# Antibody variants against a YCII-related domain protein

The target is a YCII-related domain-containing protein from Pseudomonadota, and the sequence used here may be one domain of it. The binder, an antibody Fv, sits against a target helix, the loop leading into it and a few neighbouring side chains.

Target sequence: MWRHDVKTVVILTLKTGASGEALARLSAQETEAVWQGFATGCVRAAYGLLEGAGAVLELETATAEEAARYVDSLPYVAQGLLDVRRCALKPFSGFAMLTK

Starting Fv: VH: QVQLVQSGAEVKKPGSSVKVSCKASGGTFSHSIYHWVRQAPGQGLEWIGRILPLLDWTNYNQKFKGRATITADKSTSTAYMELSSLRSEDTAVYYCARKDFEGDKDFEYWGQGTLVTVSS VL: QIQLTQSPSSLSASVGDRVTITCSASSSSDDFYWYQQKPGKAPKAWIYYVSNLFSGVPSRFSGSGSGTDYTLTISSLQPEDFATYYCQQDYDNIVTFGGGTKVEIK

This is the structural model for those sequences.
């Protein structure tokens, strides 16, 4: 039985009014959760935003629901400290016209 | 052993800027909160702002908004506070303080302080 | 706007006395600290989260809070307790210090 991995880009931005103490208190757990995501192969890349408090994760999971569960389990997300935008992705189809 | 070592005393003219450094050793720099607090001669403690370097998250006392800039350099484990448009009333000892969290316990460490004197 | 009204501003007491310092906040928050500062030294963190002593703080110190009123108590004042004590609160990401209470030993 085949599985087709779903690539998801997740944009995480700090909610207005998020507690700085909560961010600091959970920071080790948040880092560990992202690291565990790398260890399982779920997280393929992690970046901080150049401007503003936030991050971008690139995920590959069997289903979009699996990506959502992983993101919802992140300590910062679970404590309501971040706004979450998930973008499930497909290959760019425009290049198909470049071949005969 | 967590230690915070601040830059040396400075004498400044009104209208100039000062940048105070706070070099941290021990522990994980990026996961701690670094506060900046000042104390004018004979006066109480006044909070300026803070940074969480992991996220470059900053938060300022409204009184200093527009004049204070708090930054962190993860590669040197150093926090900075820059105060612009200095006035004589900015003469104070400037402290950095680091907060760490482990389970239900808080840990807090203070630098030795940096005297900034603003005089014409 | 958070305000911390600390009282008294100063007090004198004898060794062995029970000393109580109060801090009235405009908002209730368990993110509440006490600091001890001796002349010429940086402040030391003394009590966190209303009632928890930092490591090395003598057990004669205690903290409590009810609603917006917070107290620091020294059950039996010792000569080394001469210092200024500050309360501090973090409410809605705004950190505020009280004005301080100078404790002098007779």
């Amino acid at each position: 039985m085949w599985r087709h991995d779903v690539k998801t880009v997740v944009i995480l931005t700090l909610k207005t009014g998020a507690s700085g103490e909560a961010l600091a208190r959970l920071s080790a757990q948040e880092t560990e959760a992202v690291w565990q995501g790398f260890a399982t192969g779920c997280v393929r890349a992690a970046y901080g935003l150049l401007e503003g408090a936030g991050a971008v994760l690139e995920l590959e999971t069997a289903t979009a629901e699996e990506a959502a569960r992983y993101v919802d389990s992140l300590p910062y997300v679970a404590q309501g400290l971040l706004d979450v935008r998930r973008c499930a992705l497909k290959p760019f189809s425009g290049f198909a016209m470049l071949t005969k | 052993q967590v230690q915070l070592v601040q830059s040396g005393a400075e004498v400044k003219k009104p209208g100039s800027s000062v940048k105070v450094s706070c070099k941290a050793s021990g522990g994980t720099f990026s996961h701690s909160i670094y506060h900046w607090v000042r104390q004018a001669p004979g006066q109480g403690l006044e909070w300026i702002g803070r940074i969480l370097p992991l996220l470059d998250w900053t938060n300022y006392n409204q009184k200093f908004k527009g004049r204070a800039t708090i930054t962190a350099d993860k590669s040197t484990s150093t926090a900075y506070m820059e105060l612009s448009s200095l006035r004589s009333e900015d003469t104070a000892v400037y402290y950095c303080a680091r907060k760490d969290f482990e389970g239900d316990k808080d840990f807090e460490y203070w630098g030795q302080g940096t005297l900034v004197t603003v005089s014409s | 706007q958070i305000q911390l009204t600390q009282s008294p501003s100063s007090l004198s007491a004898s060794v062995g006395d029970r000393v109580t310092i109060t801090c009235s906040a405009s908002s209730s928050s368990d993110d509440f600290y006490w600091y001890q500062q001796k002349p010429g030294k940086a402040p030391k963190a003394w009590i966190y989260y209303v009632s928890n002593l930092f490591s090395g703080v003598p057990s004669r110190f205690s903290g409590s809070g009810s609603g917006t009123d917070y107290t620091l108590t020294i059950s039996s004042l010792q000569p080394e307790d001469f210092a200024t004590y500050y309360c501090q609160q973090d409410y809605d990401n705004i950190v505020t210090f009280g004005g301080g209470t100078k404790v002098e030993i007779k």

Every structure and outcome here reflects how a prediction model sees the interface, and none comes from an experiment. Binder residues are marked HC (heavy chain) or LC (light chain) and numbered sequentially along each chain, not by an antibody scheme. Each candidate is made from and compared with the template, the best design so far, which at first is the starting Fv.

## The helix and the loop before it

Candidate 1 changes HC Trp57 to Thr and LC Asn93 to His. The tryptophan rests against target Leu14, Gly20 and Leu23, while the asparagine hydrogen bonds to the backbone of target Ala18 and Gly20. Predicted binding is far weaker, and the template stays. The model cannot place this Fv reliably, so there are no new contacts to read. A histidine ring may fit the target loop less well than a small amide, but the threonine could also be responsible.

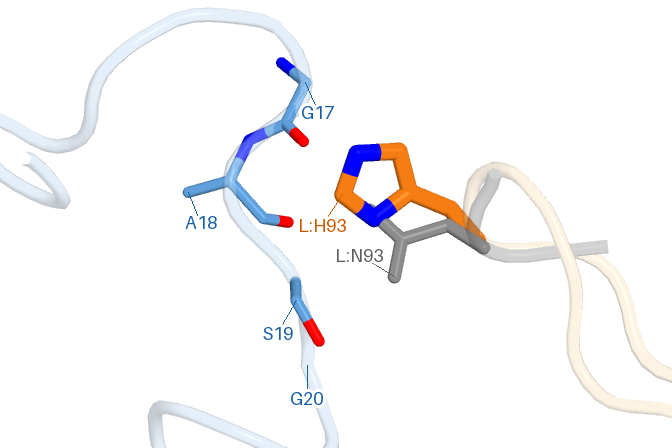
LC Asn93 to His, laid onto the template's pose near target Gly17 to Gly20, with the old side chain gray, the new one orange and target residues blue. Dashes in these pictures mark polar contacts in a single prediction; the description keeps to bonds found in a majority of the models.

Candidate 2 pairs HC Leu52 to Val with HC Phe101 to Tyr. The leucine touches target Leu23 and Ala24, and the phenylalanine lies across target Glu21, Ala24 and Arg25. The pair ranks far lower and is dropped. No dependable pose emerges. Valine may be too short to reach the helix, or the added hydroxyl may lack room, and this candidate cannot separate the two.

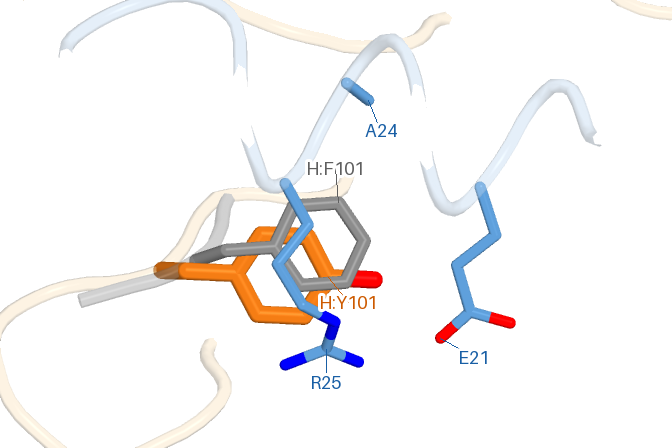
HC Phe101 to Tyr, laid onto the template's pose beside target Glu21, Ala24 and Arg25.

Candidate 3 makes one mutation, HC Trp57 to Leu, replacing the ring that covers target Leu14, Gly20 and Leu23. It ranks about level with the template, which is kept. The leucine reaches only target Leu14, and HC Leu55 loses its contact with target Tyr76. Tryptophan's extra reach therefore seems dispensable in this setting, at least when a branched hydrophobic side chain takes its place.

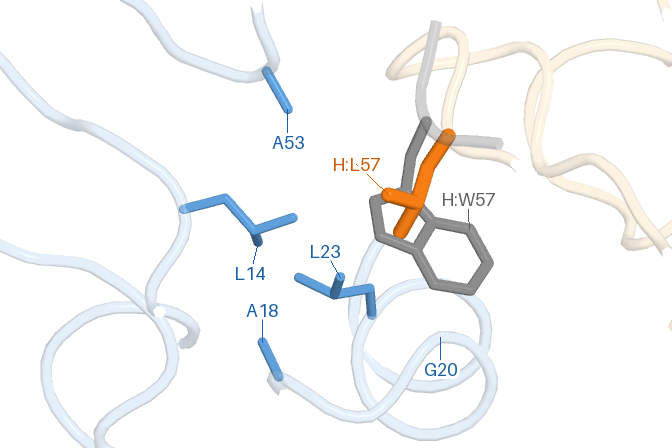
HC Trp57 to Leu, with target Leu14, Gly20 and Leu23.

Candidate 4 changes HC Leu55 to Met and LC Asn93 to Tyr. The leucine sits against target Leu23 and Tyr76, and the asparagine bonds to the target loop's backbone. These mutations are expected to reduce affinity sharply, so neither is kept. The Fv's placement is uncertain. Tyrosine is probably too large to reproduce the asparagine's hydrogen bonds, though the methionine may share the blame.

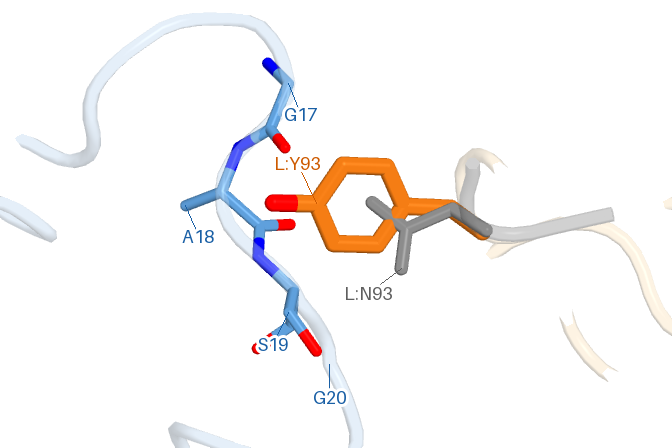
LC Asn93 to Tyr, laid onto the template's pose near target Gly17 to Gly20.

## The rim of the site

Candidate 5 combines HC His31 to Tyr with LC Asp31 to Asn. The histidine touches target Ser27 and hydrogen bonds to target Thr31, while the aspartate holds a negative charge near target Glu21, itself negative. The predicted effect is neutral, and the template stands. The tyrosine contacts target Ser27, Ala28 and Thr31, trading the old hydrogen bond for a backbone one with Ser27. The asparagine hydrogen bonds to target Glu21. These contacts look favorable and do not explain the lack of gain, unless losing the histidine's bond offsets them.

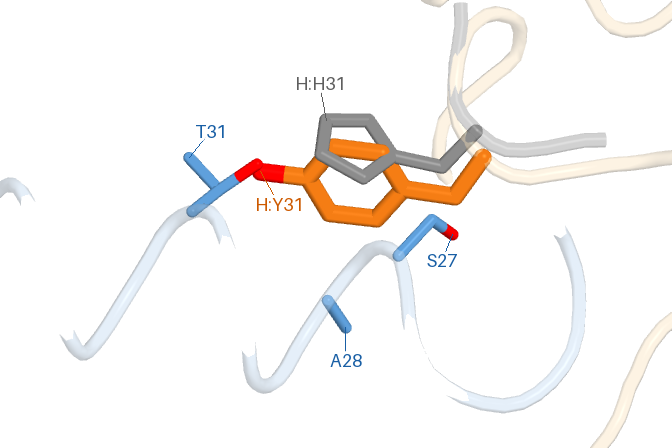
HC His31 to Tyr, with target Ser27, Ala28 and Thr31.

Candidate 6 carries HC Trp57 to Met and HC Gly103 to Lys. The tryptophan spans target Leu14, Gly20 and Leu23, whereas the glycine only grazes target Arg25. Ranking far lower, the candidate is set aside. It has no well-defined pose. Since leucine is tolerated at HC 57, suspicion leans toward the lysine, which could repel target Arg25 or restrict a loop that needs glycine's flexibility. Neither mutation is tested alone.

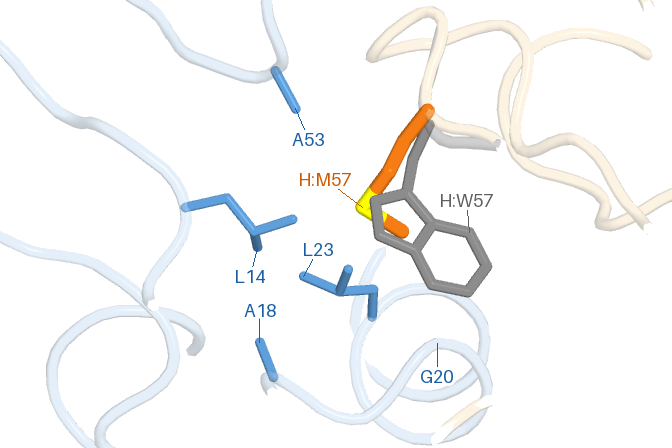
HC Trp57 to Met, laid onto the template's pose near target Leu14, Gly20 and Leu23.

Candidate 7 changes only HC His31 to Ile, replacing the ring that meets target Ser27 and bonds to target Thr31. Predicted binding is weaker, so the histidine stays. Isoleucine still touches Ser27, but its side chain cannot form a hydrogen bond. The missing polar contact is the likely cost, which fits the tolerated tyrosine having made a substitute bond.

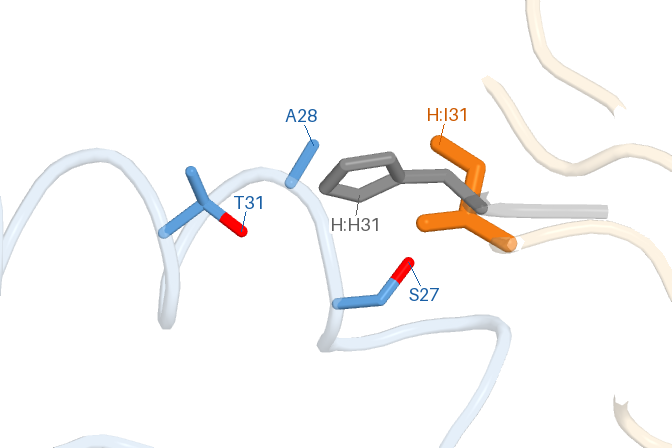
HC His31 to Ile, with target Ser27, Ala28 and Thr31.

## The face of the helix

Candidate 8 joins HC Phe101 to Asp with LC Asn93 to Tyr. The phenylalanine covers target Glu21, Ala24 and Arg25, and the asparagine holds the backbone of target Ala18 and Gly20. The predicted effect is strongly negative, and the template is unchanged. The model settles on no reliable arrangement. Aspartate would remove a broad nonpolar surface and add another acid near target Glu21, while tyrosine may disrupt the loop bonds. Either could account for the fall.

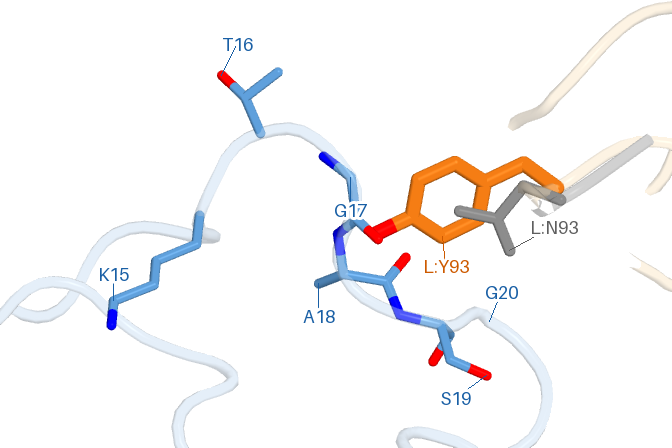
LC Asn93 to Tyr, laid onto the template's pose near target Lys15 to Gly20.

Candidate 9 changes HC Leu52 to Phe and HC Trp57 to Leu. The old leucine meets target Leu23 and Ala24, and the tryptophan meets target Leu14, Gly20 and Leu23. This candidate ranks higher and becomes the template. HC Phe52 keeps both helix partners, while HC Leu57 touches only target Leu14. Two other contacts lapse, HC Leu54 with target Ser27 and HC Leu55 with target Tyr76. Because HC Leu57 alone is neutral, the gain probably comes from the phenylalanine covering the nonpolar helix face more fully, perhaps helped by a smaller neighbour.

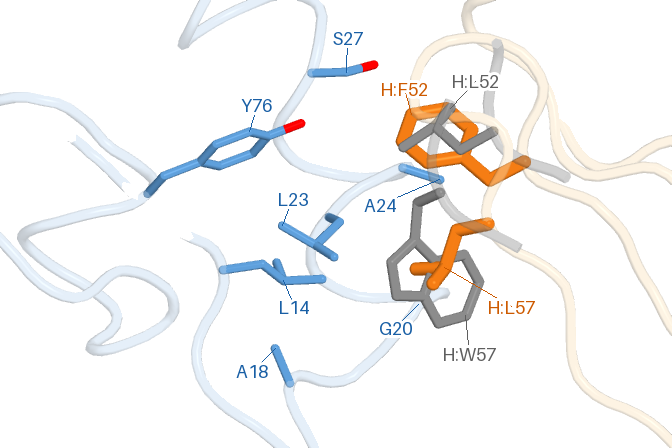
HC Leu52 to Phe and HC Trp57 to Leu, with target Leu14, Gly20, Leu23 and Ala24.

Candidate 10 changes HC Ile33 to Leu, where the isoleucine lies against target Glu21 and Ala24. The mutation is expected to enhance affinity and is carried forward. Leucine touches the same two residues, so the contacts alone do not explain the gain. Moving the branch one carbon farther from the backbone may let the side chain settle more comfortably against the helix.

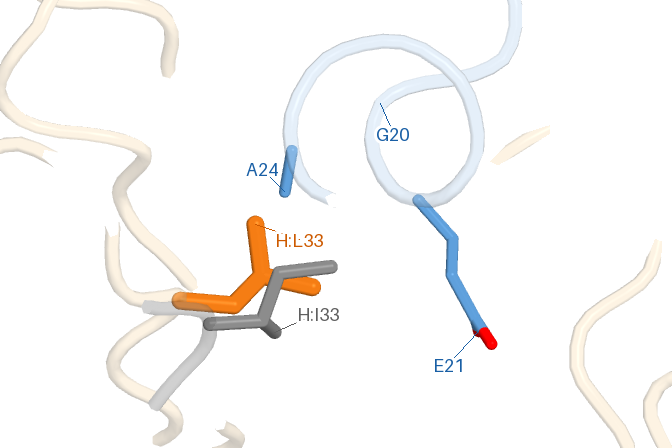
HC Ile33 to Leu, with target Gly20, Glu21 and Ala24.

## CDR-H2 and its neighbours

Candidate 11 carries HC Leu54 to Val and HC Leu55 to Lys. In this template the first leucine only brushes target Ser27 and Tyr76, while the second presses on target Leu23. The predicted effect is negative, and both leucines stay. The valine hardly reaches target Ser27, and the lysine leaves Leu23 and just skims Tyr76. HC His31 also moves its hydrogen bond from target Thr31 to Ser27 and picks up target Ala28. Lost hydrophobic cover on Leu23 is a plausible cause, although the valine or the shifted histidine may contribute.

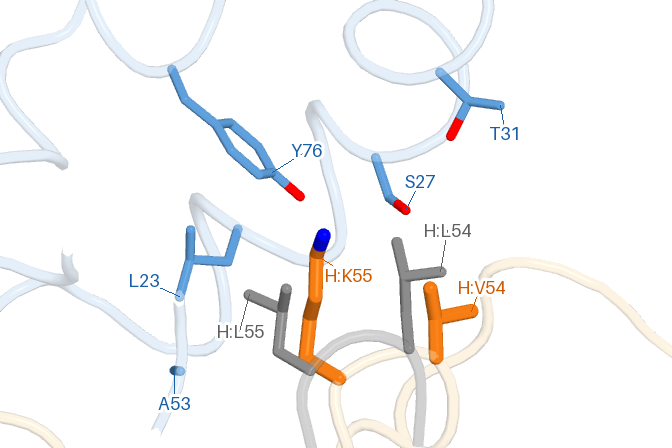
HC Leu55 to Lys and HC Leu54 to Val, with target Leu23, Ser27, Thr31 and Tyr76.

Candidate 12 combines HC Leu57 to Phe with HC Asp106 to Gln. The leucine touches target Leu14. The aspartate forms a salt bridge with target Arg25 but also lies near the like charge of target Glu21. Predicted binding is stronger, and both mutations enter the template. The phenylalanine spans target Leu14, Gly20 and Leu23, and the glutamine makes only glancing contact with Glu21. The salt bridge is gone, as is the packing of LC Tyr49 against target Arg25. Wider nonpolar coverage, reduced repulsion or both may outweigh those losses.

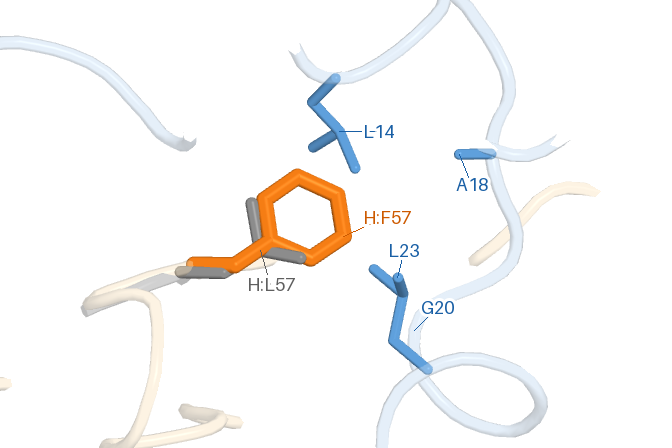
HC Leu57 to Phe, with target Leu14, Ala18, Gly20 and Leu23.

Candidate 13 changes HC His31 to Ser and HC Leu55 to Met. The histidine contacts target Ser27 and bonds to Thr31, and the leucine rests on target Leu23. It ranks far below the template and is discarded. Serine scarcely reaches target Ala24 and Ser27, whereas methionine preserves the Leu23 contact. This suggests that serine, though polar, is too short, but a cost from the more flexible methionine cannot be excluded.

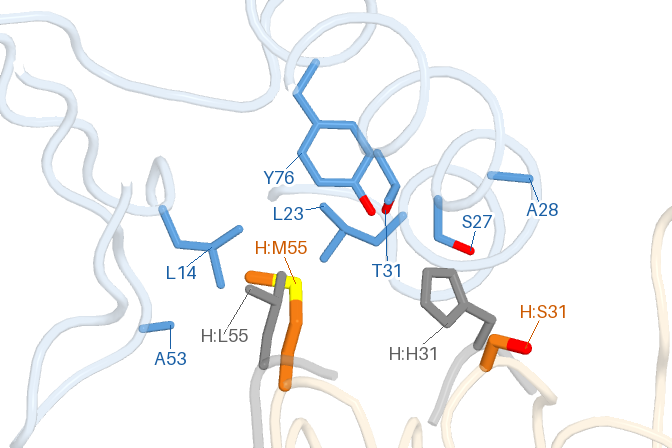
HC Leu55 to Met and HC His31 to Ser, with target Leu23, Ser27, Thr31 and Tyr76.

Candidate 14 changes HC His31 to Lys and returns HC Phe52 to Leu. The histidine engages target Ser27 and Thr31, and the phenylalanine now covers target Leu23, Ala24 and Ser27. Predicted binding is much weaker, leaving the template in place. Lysine touches target Ser27, Ala28 and Thr31 and makes a backbone hydrogen bond with Ser27. Leucine reaches only target Leu23 and Ala24, while HC Leu54 regains target Ser27 and HC Leu55 regains target Tyr76. Removing the ring probably undoes its earlier benefit. The lysine's contacts resemble the tolerated tyrosine's, so any cost from it may lie in its charge or flexibility.

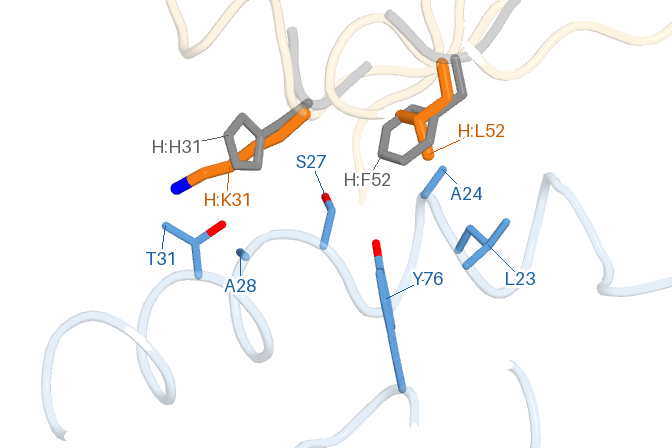
HC His31 to Lys and HC Phe52 to Leu, with target Leu23, Ala24, Ser27, Ala28 and Thr31.

## The light chain beside target Glu21

Candidate 15 pairs LC Asp31 to Ile with LC Asp90 to Asn. Both aspartates put negative charge close to target Glu21. Predicted binding is essentially unchanged, and the template is retained. The isoleucine lies against Glu21, and the asparagine makes only marginal contact with it. The apparent repulsion may cost little because the glutamate already has polar partners in the template, including HC Lys99.

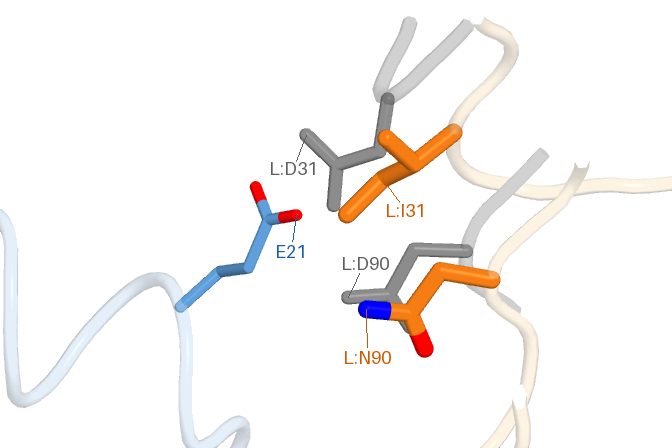
LC Asp31 to Ile and LC Asp90 to Asn, with target Glu21.

## The whole interface

The best design overall is candidate 12: VH: QVQLVQSGAEVKKPGSSVKVSCKASGGTFSHSLYHWVRQAPGQGLEWIGRIFPLLDFTNYNQKFKGRATITADKSTSTAYMELSSLRSEDTAVYYCARKDFEGDKQFEYWGQGTLVTVSS VL: QIQLTQSPSSLSASVGDRVTITCSASSSSDDFYWYQQKPGKAPKAWIYYVSNLFSGVPSRFSGSGSGTDYTLTISSLQPEDFATYYCQQDYDNIVTFGGGTKVEIK

It ranks far higher than the starting Fv, and its interface is predicted with confidence. Its net mutations are HC Ile33 to Leu, HC Leu52 to Phe, HC Trp57 to Phe and HC Asp106 to Gln.

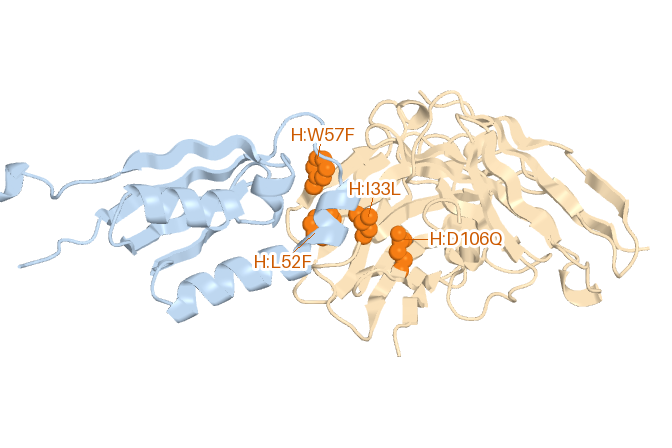
The whole final complex, with the target pale blue, the binder pale orange and side chains that differ from the start as orange spheres.

The predictions favor a nonpolar core over the target helix. That means phenylalanine at HC 52 on target Leu23, Ala24 and Ser27, leucine at HC 33 on target Glu21 and Ala24, and leucine at HC 55 on target Leu23. HC Phe101 covers target Glu21, Ala24 and Arg25. HC 57 accepts tryptophan, leucine or phenylalanine against target Leu14, with phenylalanine ranking best when paired with neutral glutamine at HC 106.

Around that core, the predictions favor well-placed polar groups. HC His31 bonds to target Thr31, and the small amide of LC Asn93 bonds to the backbone of target Ala18 and Gly20. Target Glu21 takes a salt bridge from HC Lys99 and hydrogen bonds from LC Tyr33 and LC Tyr49, although no candidate varies these three. Neutralizing the nearby LC aspartates brings no predicted gain.

The most direct warning is against isoleucine at HC 31. Paired mutations, where blame is less certain, also argue against serine or lysine there, rings at LC 93, valine at HC 52, lysine or methionine at HC 55, threonine or methionine at HC 57, tyrosine or aspartate at HC 101, and lysine at HC 103.